# Designing a minibinder against YeiL

The target is the regulatory protein YeiL from Clostridiaceae.

Target sequence: MLFINKINDKLLLERFKTLHDIDSYFNNDMTPYMELRLFDKGELIYKSNEEIDYFYFLVKGKCKVYTLLKNGKSLLLRFYNPLMVMGDLEFISGCTANCNVEAVHSCTFIAIPIDIIRNKAKDDAVFLGHICKTLAEKLATSAVSNSINLLYPLENRLASYILALSSEEDISTSLKGIVAEKFTEVAELLGTSYRHLLRVINKLCEQKIIAKDGNSLIILDYEKLEDLAGDLYE

Starting binder: MMSKKEKRRERRKKLLKEIRKLKKAYRKDLNPVVKYSEKGLKKAPGGESAFEIAKEALRRLRRLRRKYKKKAQKFIEEALELNQ

The predicted pose of the binder on its target:
Amino acid sequence: MLFINKINDKLLLERFKTLHDIDSYFNNDMTPYMELRLFDKGELIYKSNEEIDYFYFLVKGKCKVYTLLKNGKSLLLRFYNPLMVMGDLEFISGCTANCNVEAVHSCTFIAIPIDIIRNKAKDDAVFLGHICKTLAEKLATSAVSNSINLLYPLENRLASYILALSSEEDISTSLKGIVAEKFTEVAELLGTSYRHLLRVINKLCEQKIIAKDGNSLIILDYEKLEDLAGDLYE
Amino acid sequence: MMSKKEKRRERRKKLLKEIRKLKKAYRKDLNPVVKYSEKGLKKAPGGESAFEIAKEALRRLRRLRRKYKKKAQKFIEEALELNQ
């Protein structure tokens, strides 16, 4: 199996740094410590309760953030889109990763070793100011907002999930949707039963908003699906 | 006399009201911390004063996270129960 996380492409690094104004996060020149890292769909960037190795900027792709409940089931909290900072909470709190973060599509990150952050950026007022802002924004969309998501109808929550999976750089793979054996995992993530999930899938199919193609879901009406999704999980 | 379905609907309505109240309280606590950091860092964009402002803002954010964590977790558990 080929494991490719680090990419040695200085031109691509500079393009992402410019696109997202990454250098403005630091008073010090952190470029020598920056790495491009690629994660394929389904790979974990952070594993809950494990030490983090890198501070990350999500510069391309989409991630899902989910937690493990006491009963061992996973619960979706939100999606991350560019630009998103990861490791700010763990750096401030001195703790292990708080949640699982998993690539929904192929993702590209600018990574800085966490020890470098601790040694070179901990007293950087520019960096600390940005981290205050990113953490405050995350707290504004915190678990309180995630609790409200769970009180919305499943069809709205499922619509948001389907749209998130369809937003992939490789269009040919983004239209496959969710295979049948993964519906139990989707039900877990959305905080519902498998039976209820299937009923809502069938309802959306009857309304011609989606279609089943074998074990995959295909979007037929993006506009209606977007209306259902609203801003859930964002 | 209320049915099981009606009792669940009332619990859901009550829970939503409680969560909205907590969200409002949380935002009310968070906004001053954000404003403190923004105003302070604008006036002292570097040096020792900026470090102290950022460190204090981060300390306040950490405290707010701890203050609301337990209740937010309880609301998730209650919402999941209602969805079963």

All structures here are computed, and every verdict on whether binding rises, falls or holds is a prediction rather than a measurement.

## R20Y

Q: If we introduce R20Y, should we expect the binder to improve?

A: No, expect no meaningful change. In the binder's first helix, R20 only grazes target I148. Tyrosine packs against it, but contacts disappear elsewhere, including binder E77's salt bridge to target K70. The starting design remains the incumbent.

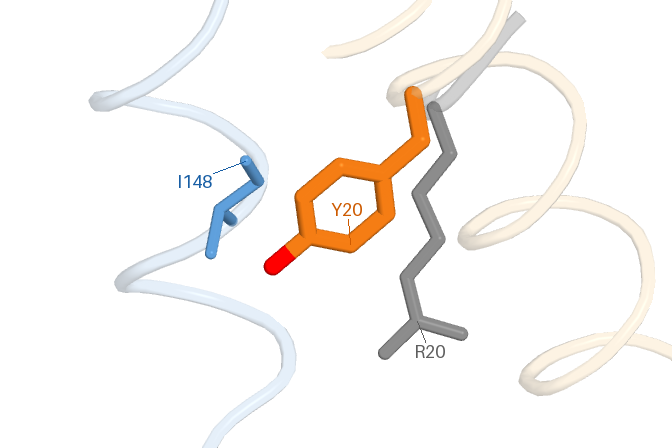
R20Y beside target I148, with the old side chain gray, the new one orange and target residues blue. Dashes in these pictures mark polar contacts in a single prediction; the description keeps to bonds found in a majority of the models.

## I76K+A79G

Q: What happens to binding if we go with I76K+A79G?

A: It is predicted to improve. Both second-helix positions loosen their hold, 76 on target S147 and 79 on target L150 and L151. The binder shifts, however, and its L16, Y26 and S37 gain contacts with target Y152, V144 and C132, respectively. That reseating may explain the benefit. The pair becomes the incumbent.

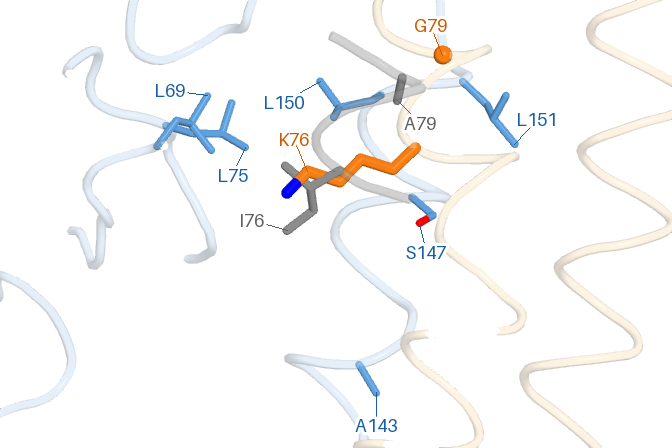
I76K+A79G near target S147, L150 and L151.

## A50P+A54L

Q: A50P+A54L would impair recognition of the target. True?

A: True, predicted recognition suffers. In the second helix, leucine 54 extends alanine's contact with target L128 to I92, I131 and C132, while position 50 remains peripheral. Proline may disturb the helix, or leucine may crowd the interface. The incumbent stays.

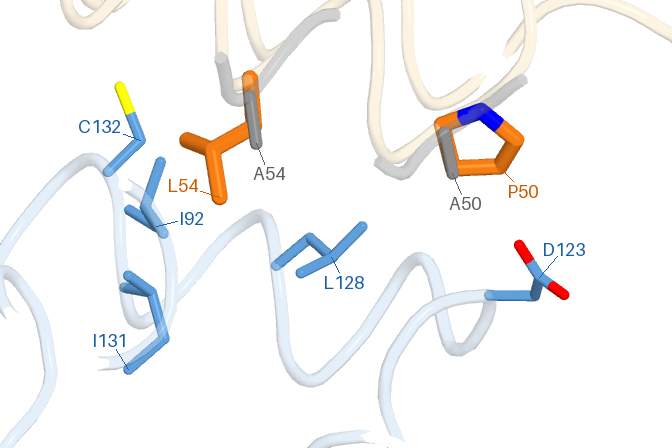
A50P+A54L near target I92, D123, L128 and C132.

## V34L

Q: Should we expect V34L to improve the binder?

A: Yes, improvement is expected. From the first helix, valine scarcely reaches target A136, whereas leucine packs against both A136 and K133. The longer nonpolar side chain probably fills spare room along this target helix. V34L joins the incumbent.

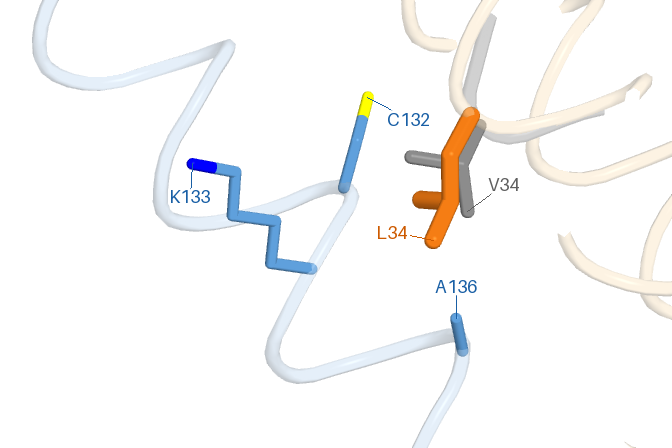
V34L beside target K133 and A136.

## L41F+K55I

Q: How does binding respond to L41F+K55I?

A: It gets much weaker in the prediction. Phenylalanine keeps binder L41's contacts with target A125 and L128 and adds G129 and C132, while position 55 loses its faint touch on target I92. Binder L34 and S37 also lose contacts, so the ring may displace its first-helix neighbors. Neither substitution is kept.

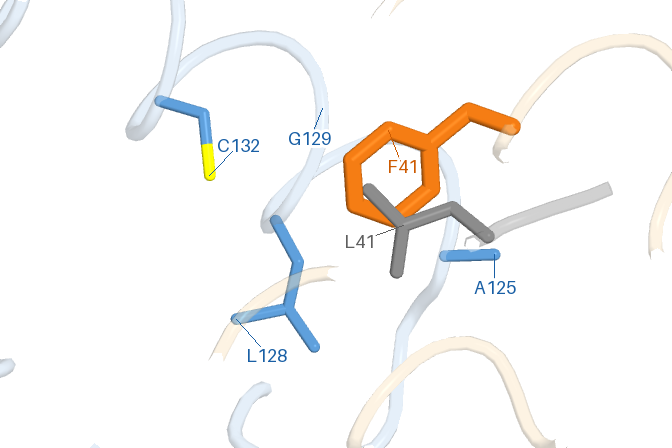
L41F among target A125, L128, G129 and C132.

## L61H

Q: L61H would harm recognition. True?

A: True, a severe decline is predicted, and the binder can no longer be placed reliably. Its second-helix L61 rests on target L135, A136 and L139. That nonpolar patch probably offers histidine's polar ring no hydrogen-bond partners to compensate for burial. Leucine stays.

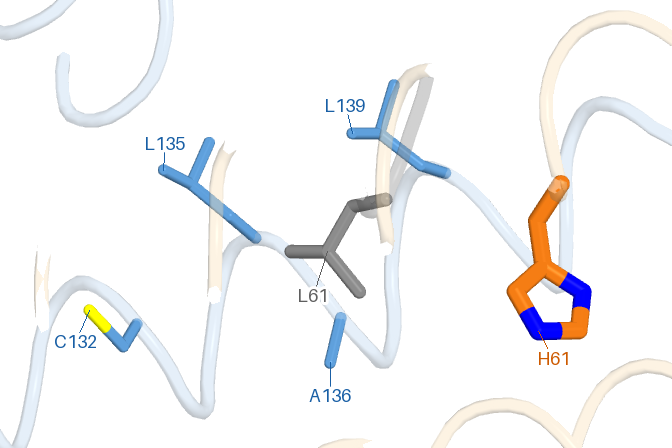
L61H overlaid on the earlier pose, near target L135, A136 and L139.

## L61V+Y68M

Q: If we introduce L61V+Y68M, should we expect an improvement?

A: No, expect a steep decline, with the binding arrangement left uncertain. Valine may be too short for the target patch that L61 covers, but binder Y68, which skims target V144, changes too, so the cause is unresolved. The incumbent holds.

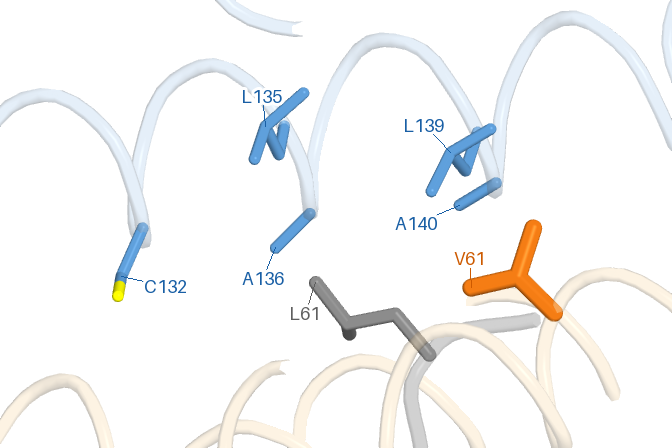
L61V superimposed on the earlier pose, facing target L135, A136 and L139.

## R20M+R65H

Q: What happens to binding with R20M+R65H?

A: Nothing really; predicted binding is roughly unchanged. Methionine 20 trades the incumbent's hydrogen bond to target Y152 for packing on I148. In the second helix, histidine 65 reproduces arginine's packing on target L139 and A143 and its hydrogen bond to S142, suggesting that a full positive charge is dispensable here. Neither is adopted.

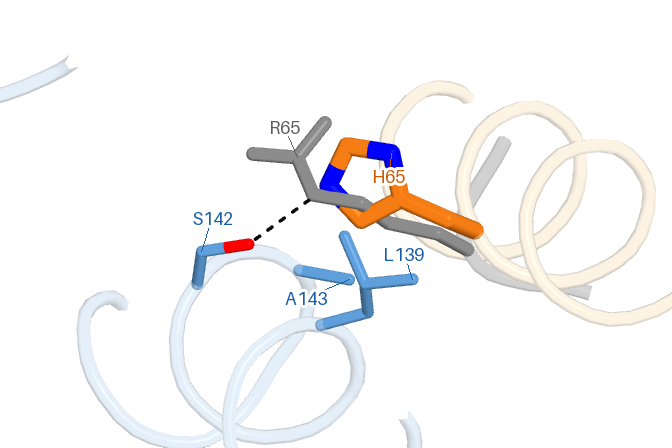
R65H with target L139, S142 and A143.

## K23F+E38Q+A50L

Q: K23F+E38Q+A50L would impair recognition. True?

A: True, predicted recognition falls sharply, and no dependable pose emerges. Binder K23 lies against target V144 and I148, whereas E38 and A50 contribute little contact. A rigid ring may fit poorly where flexible lysine sits, though any of the three could be responsible. All are discarded.

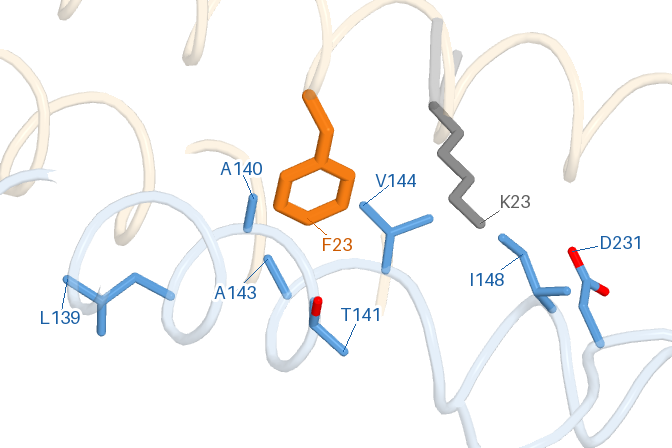
K23F laid onto the earlier pose, near target V144 and I148.

## I19A+R20Y+L61M

Q: Should we expect a better binder from I19A+R20Y+L61M?

A: Yes, expect an improvement. Alanine 19 gives up target V144, S147 and L151, keeping I148. Tyrosine 20 packs on I148 and preserves the hydrogen bond to Y152. Flexible, nonpolar methionine 61 adds target C132 to leucine's patch, and binder K23 gains a hydrogen bond to target S145.

R20Y alone was neutral earlier, and no single substitution can claim the credit. All three enter the incumbent.

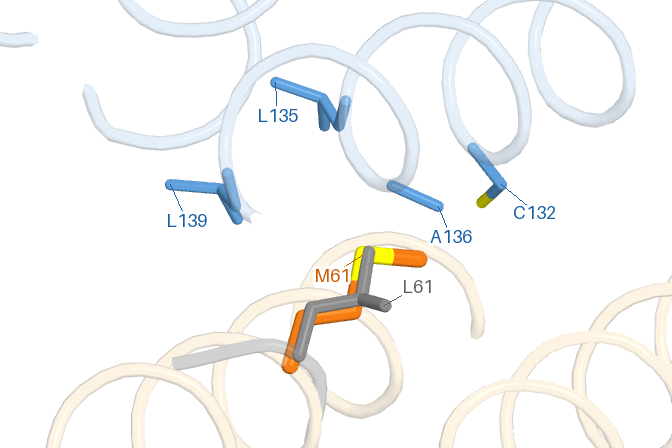
L61M against target C132, L135, A136 and L139.

## A50Y+F51Y+G79L

Q: What does A50Y+F51Y+G79L do to binding?

A: Modelled binding gets weaker. Tyrosine 50 packs on target D123, A125 and L128, tyrosine 51 adds hydrogen bonds to the backbone of target F91 and I92, and leucine 79 reaches target L151. Yet binder R12, L15 and Y20 lose packing, so the added bulk may unseat the first helix. The incumbent stands.

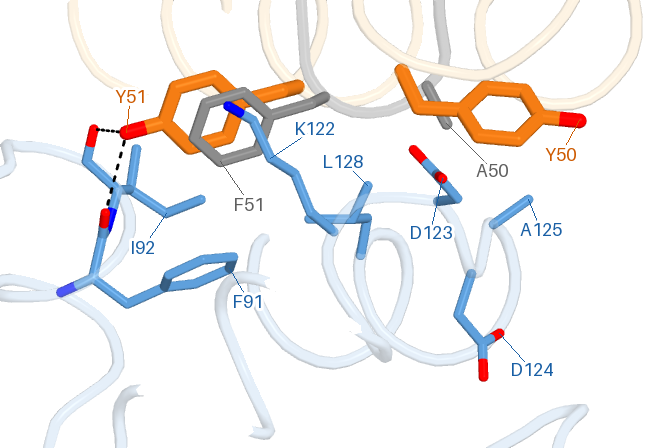
A50Y+F51Y near target F91, I92, D123 and L128.

## A50S+A72S+F75Y

Q: A50S+A72S+F75Y would hurt recognition. True?

A: Not true; predicted recognition stays steady. Position 50 remains marginal, and 75 still rests on target L151. Serine 72 keeps alanine's contact with target V144 and adds hydrogen bonds to S147 and the A143 backbone, which perhaps only replace bonds to water. Nothing is carried forward.

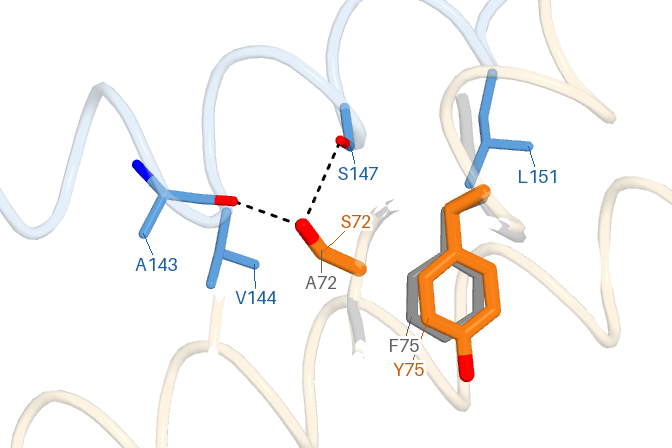
A72S+F75Y with target A143, V144, S147 and L151.

## L41V+A54Q+A57L

Q: If we introduce L41V+A54Q+A57L, should the binder improve?

A: No, expect a large decline. Position 41 leaves target A125 and L128 for G129, H130 and K133, while the enlarged 54 and 57 both press on target C132. The binder shifts, perhaps from crowding, and its Y20 and K23 lose their hydrogen bonds. The incumbent is retained.

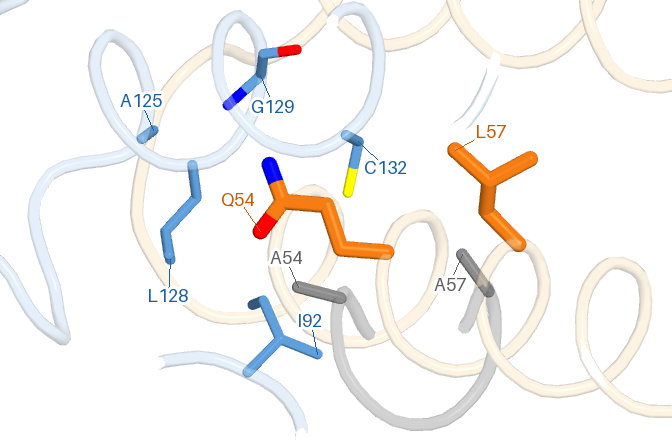
A54Q+A57L near target L128 and C132.

## Y68F

Q: What happens to binding if we go with Y68F?

A: It is predicted to become far weaker, with no trustworthy pose. Binder Y68 only brushes target A143 and V144, so its contacts do not explain why removing a hydroxyl matters so much. This also cautions against blaming valine alone in L61V+Y68M. Tyrosine stays.

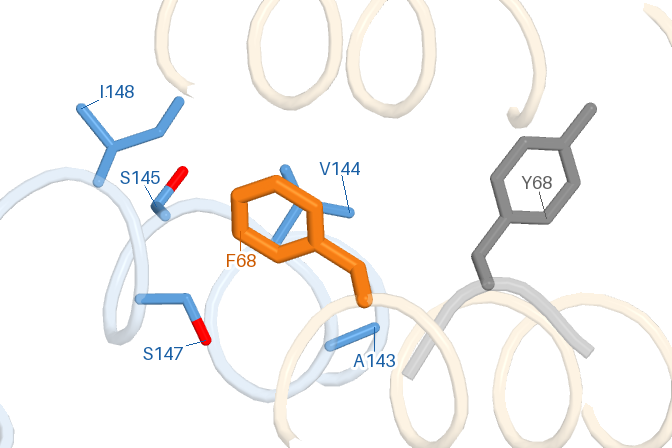
Y68F placed on the earlier pose, beside target A143 and V144.

## L16T+K69W

Q: L16T+K69W would impair recognition. True?

A: Not true; recognition holds in the prediction. The smaller threonine 16 releases target L151 but keeps Y152, and tryptophan 69 meets target A143 just as lysine does. Binder Y20 loses its hydrogen bond while binder N83 gains one, so the changes may cancel. The incumbent is unchanged.

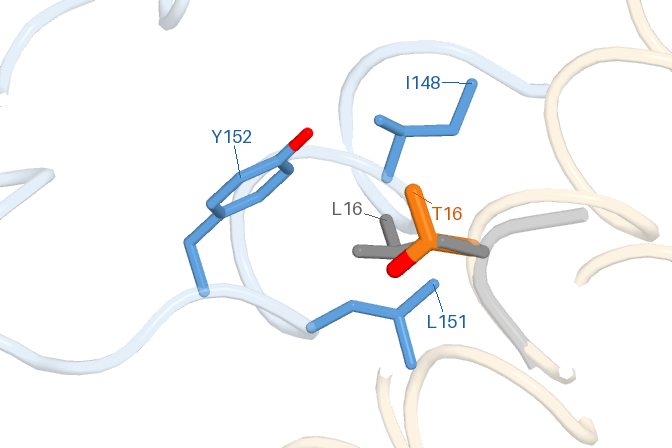
L16T near target L151 and Y152.

## K23M+M61W

Q: Should we expect K23M+M61W to improve the binder?

A: No, expect a decline. Methionine 23 keeps the packing on target V144 and I148 but forfeits the hydrogen bond to S145. Tryptophan 61 touches the same target residues as methionine, while binder L30 and A54 lose hold of target A136 and L128, hinting that the ring is oversized. Both are dropped.

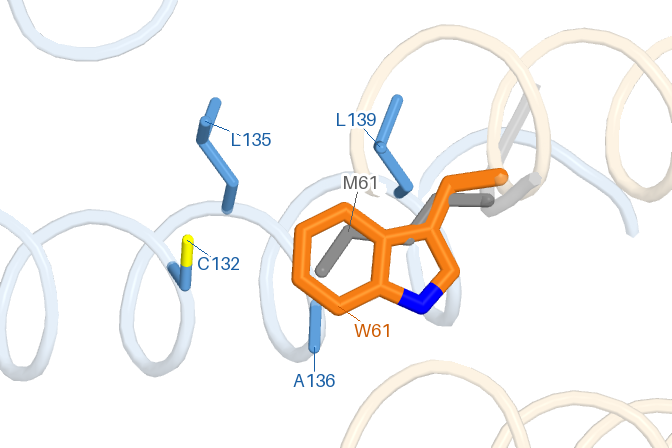
M61W facing target C132, L135, A136 and L139.

## L41S+K69N

Q: Where does L41S+K69N leave binding?

A: Much weaker, by prediction. Small, polar serine 41 loses target L128 and hardly reaches A125, and asparagine 69 loses target A143. The binder shifts, and its R12, L16 and A19 shed contacts. Losing a nonpolar anchor at 41 is a plausible cause, though untested alone. The incumbent stays.

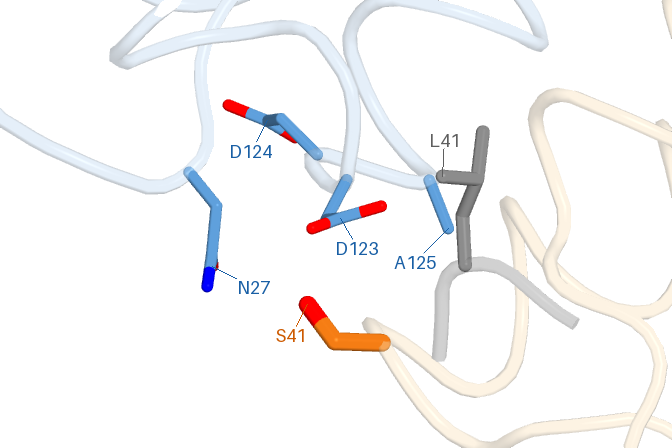
L41S near target D123 and A125, with the old binder laid onto the new pose.

## R12Q+L16I+K23S

Q: R12Q+L16I+K23S would weaken recognition. True?

A: Not true; predicted recognition is about the same. Glutamine 12 loses target P153 but keeps the hydrogen bond to the L151 backbone, and isoleucine 16 preserves leucine's contacts. Serine 23 retains only target V144, but binder R27 takes over the hydrogen bond to S145, possibly compensating. None is adopted.

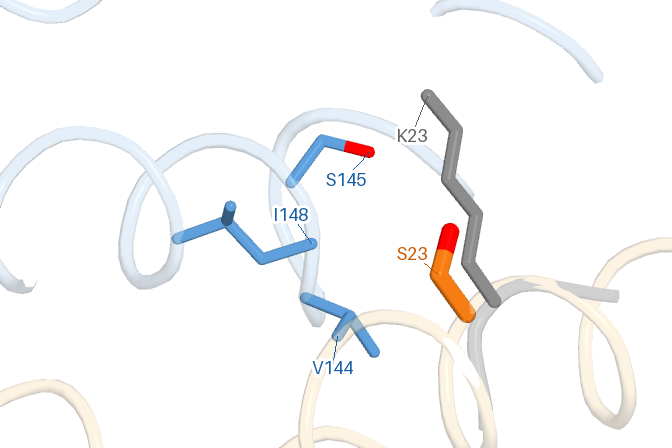
K23S beside target V144, S145 and I148.

## The overall best design

The best design carries I19A+R20Y+V34L+L61M+I76K+A79G. It is predicted to bind far better than the start, with a confidently modelled interface.

Final binder: MMSKKEKRRERRKKLLKEAYKLKKAYRKDLNPVLKYSEKGLKKAPGGESAFEIAKEALRRMRRLRRKYKKKAQKFKEEGLELNQ

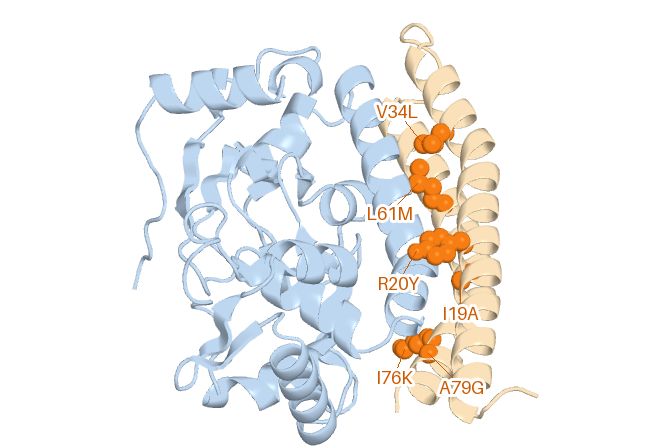
The final complex, with the target pale blue, the binder pale orange and side chains that differ from the start as orange spheres.

## What YeiL wants from a binder

The predictions favor two helices covering a largely nonpolar surface from target A125 to L151, along with the patch around I92.

At its center, they favor medium-sized nonpolar side chains: leucine at binder 34 against target K133 and A136, leucine at 41 against A125 and L128, and methionine or leucine at 61 against L135, A136 and L139. Binder F51 and L58 cover target I92. Toward target I148, L151 and Y152, binder L15, L16, A19, Y20 and F75 supply packing, though 16 and 20 tolerate alternatives. Binder 12 and 65 appear to need hydrogen-bonding side chains, for the target's L151 backbone and S142, but not necessarily arginine.

The predictions argue against histidine at binder 61 and against replacing Y68. Designs that replace L41, enlarge A54, or put proline or bulk at 50 also fare worse, although those substitutions always come with others. Above all, they favor the fit of the whole binder over local gains, since a larger side chain often adds contacts while others disappear.